Mutating a minibinder against a haloacid dehalogenase

The target is a haloacid dehalogenase from Hyphomicrobiales: MAEDTTKNMHSVWLMPMAEDARMLAAIVAELAQTFGTPRFQVHLTLVEDRPCEEEDLARQLVAVAAGIAPFAADVREIGTSDPFFRAFYARFERAGPVLELKRRAIASIAASQIESFMPHVSLAYGVQDGPRRQAAARQVEERLAGRAVRFDRIAVVRSAQSIPIEDWTVRATIPLG

We start from this minibinder: SEEAKKLLSKILHATFRPARLRILDLEARGPGPDADAELAVLRQIVRTVQQLFQIYDRLFLINPDDPEASQH

This is the structural model for those sequences.
């Protein structure tokens, strides 16, 4: 019997190119070791998890990706906050191709307020607030601020806050371009 | 109250972190029948606490009407 809580829950991720993903994944691994937190595949979420068929979402993403070439965006800062899934992240400016991809995703897939979109790549989940987190954020910021991260595809992912992180799976990718 | 929310958050973190650290330690040591049995229990604990964090965040930290609020 299929698990009802994981049925048809999918999100849309903007994916770093392999070289940049490896660099970011090394930071995720370091933070996971330091704080005892989960490891996960680095990504920039364009559409949060929602019930939908993966094939339908993949078709919608063809239009979202159309005519947007692979691009770079600079890390602006390392942010931290209290929610489990937004605890420790690299923030990007809400501008350029990432904003256009989000605008298209809002138009085609899931309405939201573009003004509340905060593009980011999480580096750790569930890191408790405190001096250790703040020191780690400063150290990661020294390593990443101003660094370009290149993005080359968008993905349909079976993932949700209710699905164990180890079970998150990429179901389809659509290249930019 | 604010004190109750802080206590609950502390309890969730105090449960989550040791379980995750123990999982990492057992995975580094490699497979064995006792380690495999303990890992299964620890992974269930971690899954449950992640769900409790989701509930906590939705109740206290995230605007449920804003789809951007729960992005990961």
């Amino acid at each position: 019997m299929a698990e009802d809580t994981t049925k048809n829950m999918h999100s849309v991720w903007l994916m770093p190119m392999a070289e940049d993903a490896r660099m970011l994944a090394a930071i995720v691994a370091e933070l996971a070791q330091t704080f005892g937190t989960p490891r996960f595949q680095v990504h920039l979420t364009l559409v949060e998890d929602r019930p939908c068929e993966e094939e339908d979402l993949a078709r919608q993403l063809v239009a979202v990706a159309a005519g947007i070439a692979p691009f770079a965006a600079d890390v602006r800062e390392i942010g931290t906050s209290d929610p489990f899934f937004r605890a420790f992240y690299a923030r990007f400016e809400r501008a350029g191709p990432v904003l256009e991809l989000k605008r298209r995703a809002i138009a085609s897939i899931a309405a939201s307020q573009i003004e509340s979109f905060m593009p980011h790549v999480s580096l750790a989940y569930g890191v408790q607030d405190g001096p250790r987190r703040q020191a780690a954020a400063r150290q990661v910021e020294e390593r990443l601020a101003g660094r370009a991260v290149r993005f080359d595809r968008i993905a349909v992912v079976r993932s949700a806050q209710s699905i164990p992180i180890e079970d998150w799976t990429v179901r389809a990718t659509i290249p930019l371009g | 109250s604010e004190e109750a929310k802080k206590l609950l958050s502390k309890i969730l973190h105090a449960t989550f972190r040791p379980a995750r650290l123990r999982i990492l330690d057992l995975e580094a040591r490699g497979p064995g029948p006792d380690a495999d049995a303990e890992l299964a229990v620890l992974r269930q604990i971690v899954r449950t606490v992640q769900q409790l964090f989701q509930i906590y965040d939705r109740l206290f930290l995230i605007n449920p009407d804003d789809p951007e609020a729960s992005q990961h």

The structures and binding effects that follow all come from calculation, not experiment.

1. Our first trial makes two binder mutations, F16M and Q71H, and predicted binding is essentially unchanged. In helix 1, methionine keeps the phenylalanine's contact with target F84 but loses target P38. In the binder's tail, residue 71 trades target T45 for E48. Gains and losses may simply cancel, and the starting design remains our baseline.

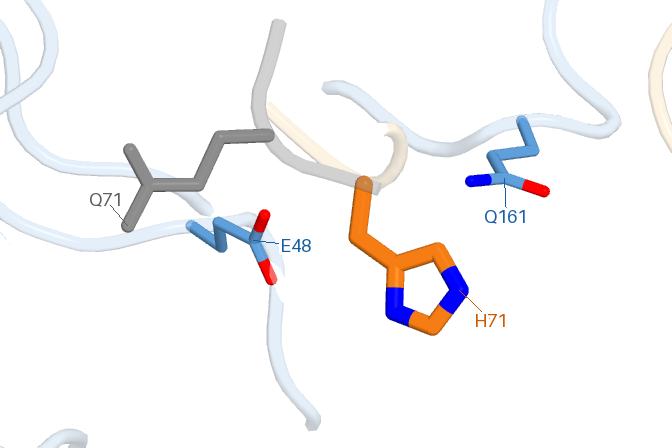
Q71H near target E48 and Q161, with the old binder overlaid on the new pose, the old side chain gray, the new one orange and target residues blue. Only one of the repeated predictions is pictured each time, with dashes for its possible hydrogen bonds; the text counts only contacts that most of the models share.

2. Next comes S70R, which is predicted to weaken binding sharply. The serine hydrogen-bonds to target E48, and its backbone to target Q161. Arginine might seem a natural partner for glutamate, but this variant cannot be placed reliably on the target, so we have no new contacts to explain the loss. The baseline stands.

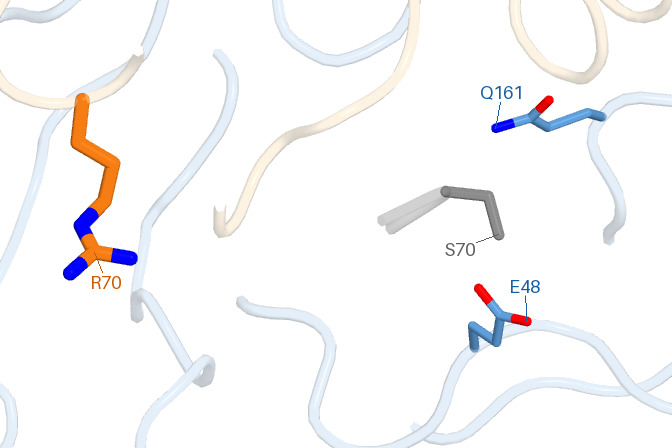
S70R, superimposed on the earlier design's pose, beside target E48 and Q161.

3. P67I and H72D together are strongly disfavored by the calculation. The proline rests against target E48 and S112, while the histidine nestles among target W13, F85, Y125 and W168. The variant has no dependable binding position. A small, charged aspartate probably suits those aromatic surroundings poorly, though losing the rigid proline could also matter. We keep neither.

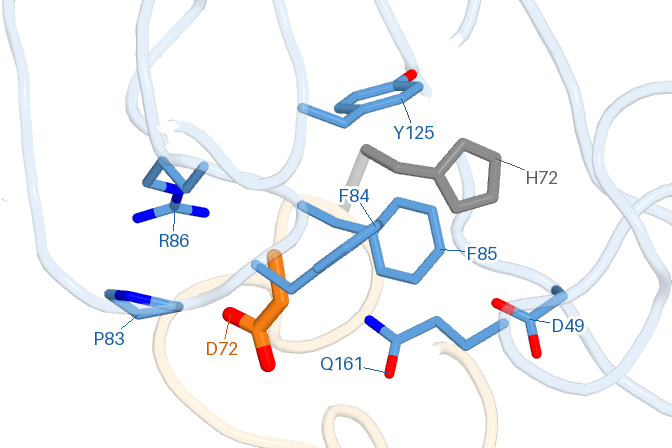
H72D, overlaid on the earlier design's pose, with target residues including D49, F85 and Y125.

4. With K10D, predicted binding is stronger. The lysine in helix 1 only grazes target Q128, whereas aspartate hydrogen-bonds to it, a carboxylate being a good acceptor for a glutamine amide. Among other shifts, binder R17 gains hydrogen bonds to the backbone of target T34 and F35, so some benefit may be indirect. K10D joins the baseline.

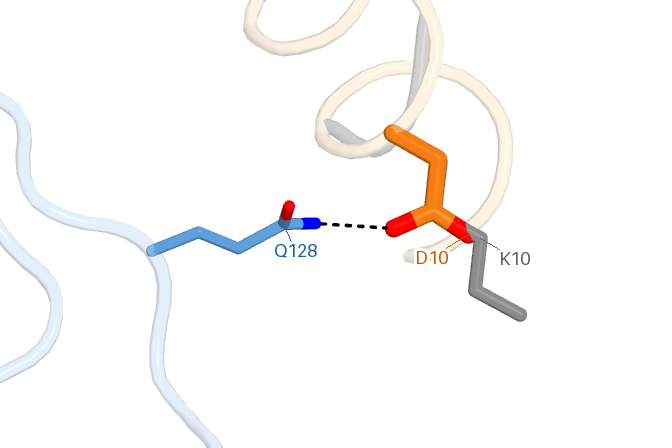
K10D beside target Q128.

5. R20N, further along helix 1, is predicted to stabilize the complex greatly. Arginine simply lies against target G36. Asparagine hydrogen-bonds to that glycine's backbone and fits along target G36, T37 and P38. A short amide seems to suit this loop and may let the helix settle closer, since binder L21 and L24 now reach target Q33 and A32, respectively. We carry R20N forward.

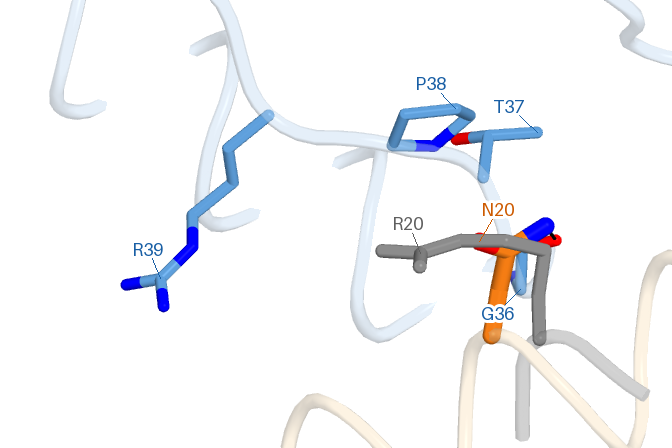
R20N along target G36, T37, P38 and R39.

6. Now we combine S9F and F53W, and predicted binding is weaker. Residue 9 goes from brushing target Q128 to touching target D82. In helix 2, residue 53 keeps target F84 and adds G126. Meanwhile, binder H13 loses its packing and hydrogen bond with that same glycine. The bulkier tryptophan may displace it, but we cannot separate the two mutations. Both are set aside.

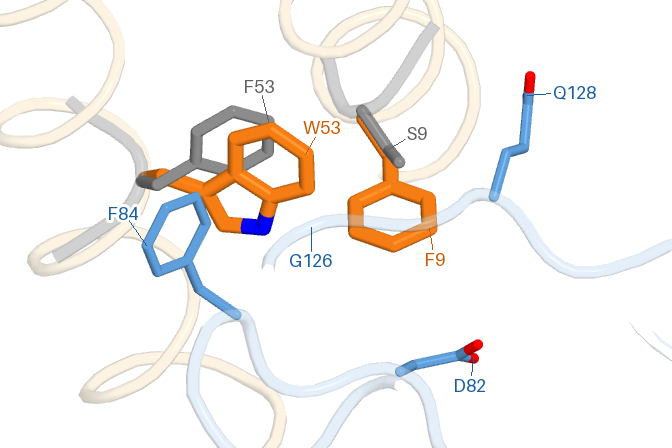
F53W and S9F with target D82, F84, G126 and Q128.

7. Pairing S70R with Q71A is predicted to strengthen binding. Arginine forms a salt bridge with target E48 and retains the backbone hydrogen bond to target Q161. Alanine, like the glutamine, touches target T45 and E48, and its backbone now bonds to target R86. Why the contrast with trial 2? Perhaps a smaller neighbor lets the tail accommodate arginine, although the baseline has also changed since then. Both mutations enter the baseline.

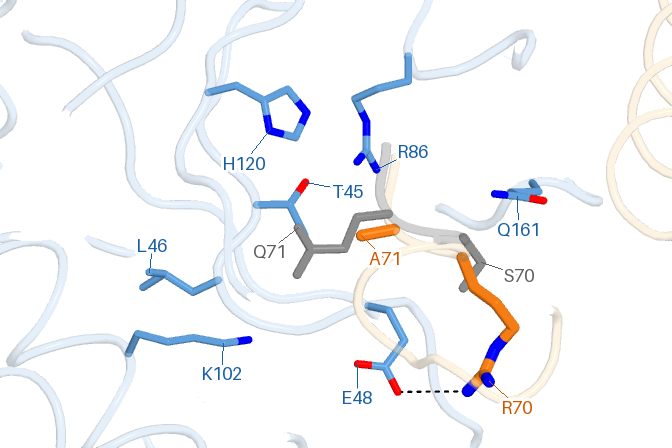
Q71A and S70R amid target residues including T45, E48, R86 and Q161.

8. D57I with A71N is predicted to destabilize the complex severely. In the baseline, the aspartate touches target P83 and hydrogen-bonds to the backbone of target F84, a bond that an isoleucine side chain cannot make. Asparagine might also disturb the alanine's fit by target T45, E48 and R86. No trustworthy arrangement of the complex emerges, so either explanation is tentative. We drop the pair.

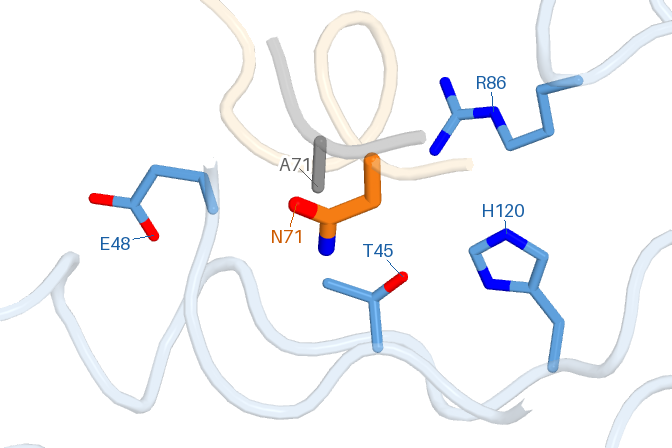
A71N with target T45, E48, R86 and H120.

9. Q51N leaves predicted binding about where it is. This helix 2 glutamine has no consistent partner on the target, and the shorter asparagine only skims target S162. There seems to be little to gain or lose in this swap, and the baseline stays.

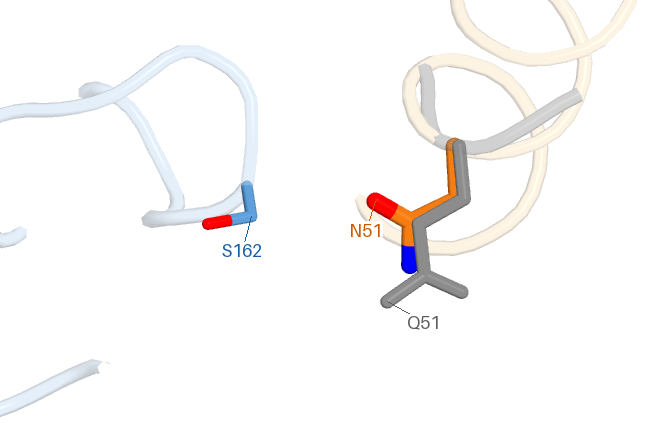
Q51N near target S162.

10. Take L24V and A71L together, and the calculation disfavors them. Leucine 24 spans target A32, Q33 and R39, whereas valine scarcely reaches R39, and binder E27 loses its salt bridge to that arginine. Residue 71 still touches target T45 and E48, but its backbone bond moves from target R86 to Q161. Lost packing along helix 1 is a plausible cause, though not an isolated one. Neither mutation is kept.

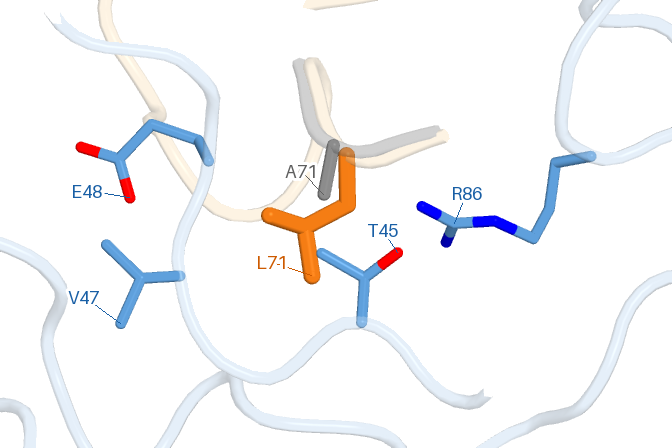
A71L beside target T45, V47, E48 and R86.

11. For Q54L, the calculation shows no clear preference. Leucine preserves the glutamine's contact with target Q161 and adds S162, while binder Q51 and R58 pick up hydrogen bonds to the same target loop. Extra contacts, then, need not mean stronger predicted binding. We stay with the baseline.

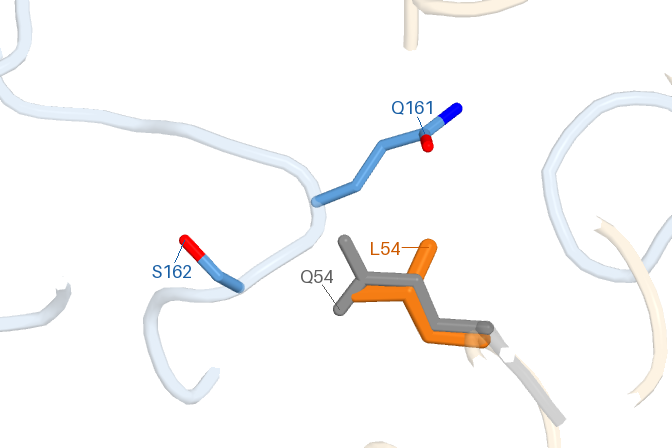
Q54L next to target Q161 and S162.

12. Q54V plus I62V makes little difference to predicted binding. Each valine keeps its predecessor's partner, target Q161 for residue 54 and target P83 for residue 62, while the tail rearranges some backbone bonds. These contacts apparently tolerate smaller side chains. The baseline is unchanged.

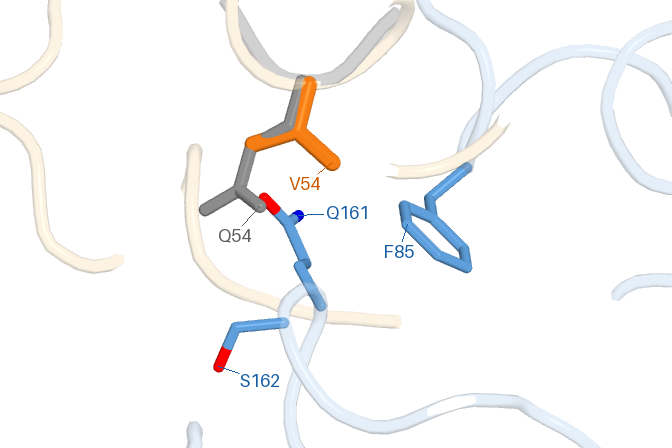
Q54V with target F85, Q161 and S162.

13. With R17L and H72Y, predicted binding is much weaker. Arginine 17 leans on target F35 and hydrogen-bonds to target Q128. Leucine makes only glancing contacts, and binder N20 and L21 lose packing too. Tyrosine stays in the histidine's pocket, losing target D49 but adding partners such as target W13 and Q161. That suggests a loosened helix 1, although the larger ring could carry its own cost. We take neither forward.

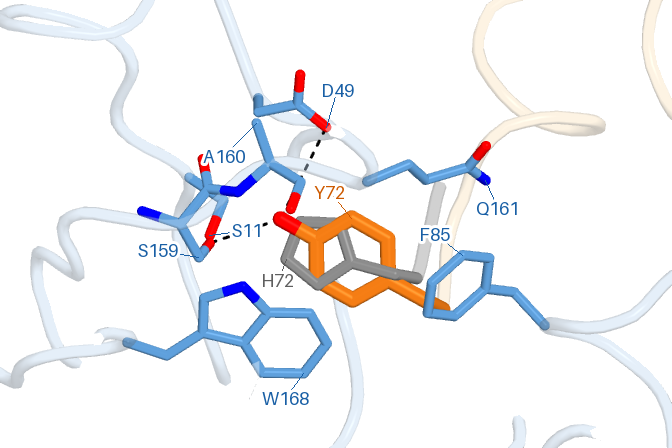
H72Y among target residues including D49, F85, S159 and W168.

14. A71V on its own is roughly neutral in the calculation. Like alanine, valine sits against target T45 and E48, though its backbone bonds to target Q161 instead of R86. The same switch occurs in trial 10, so it probably does not explain that loss by itself. Alanine stays in the baseline.

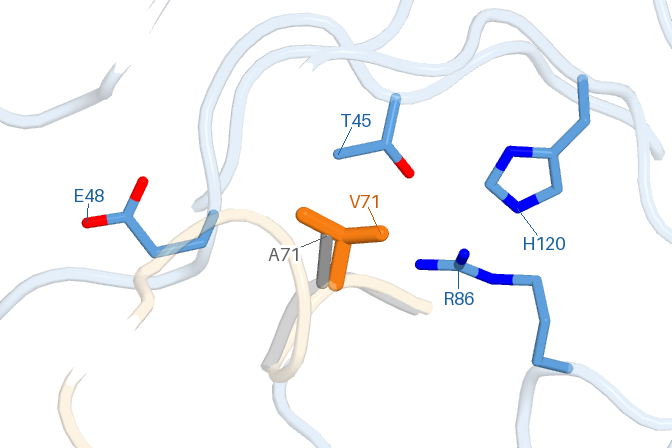
A71V near target T45, E48, R86 and H120.

15. R43K and R58Q, both in helix 2, are predicted neither to strengthen nor to weaken binding appreciably. Residue 43 only brushes target E166 with either side chain, and residue 58 gives up a faint contact with target Q161. Both appear peripheral, and the baseline holds.

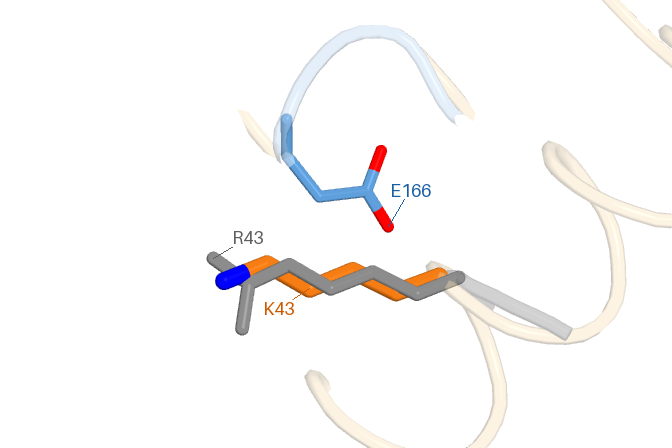
R43K beside target E166.

The best design overall carries K10D, R20N, S70R and Q71A. Its predicted binding is much stronger than the starting design's, and its interface is modelled with confidence.

Here is its sequence: SEEAKKLLSDILHATFRPANLRILDLEARGPGPDADAELAVLRQIVRTVQQLFQIYDRLFLINPDDPEARAH

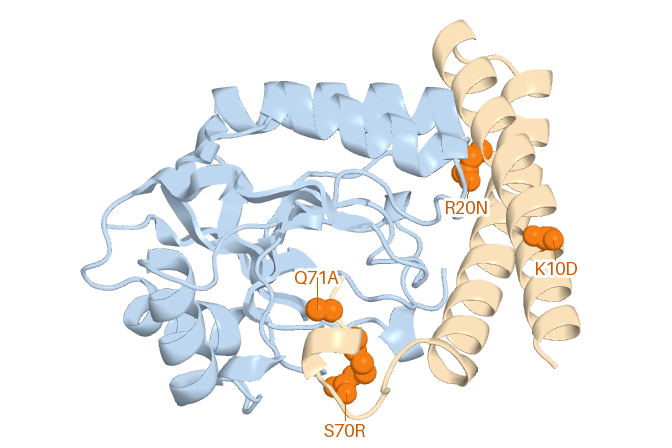
The whole final complex, with the target pale blue, the binder pale orange and side chains that differ from the start as orange spheres.

So what does this target want from a binder? Along helix 1, the predictions favor a short amide at position 20 to meet the backbone of target G36, and an acceptor such as aspartate at 10 for target Q128. The favored design also retains arginine at 17 and a full-length leucine at 24. Binder F16, Q50 and F53 gather around target F84, while binder D57 bonds to its backbone.

In the tail, the predictions favor arginine at 70, facing target E48, when accompanied by a small residue at 71, either alanine or valine. Histidine at 72 occupies the aromatic pocket. Binder positions 43, 51, 54, 58 and 62 tolerate the substitutions tried.

The calculations argue against S70R alone in the starting design. More tentatively, because these mutations come in pairs, they caution against adding aromatic bulk at 9 and 53, making 17 or 57 hydrophobic, shortening 24, putting asparagine or leucine at 71, and replacing the binder's P67 or H72.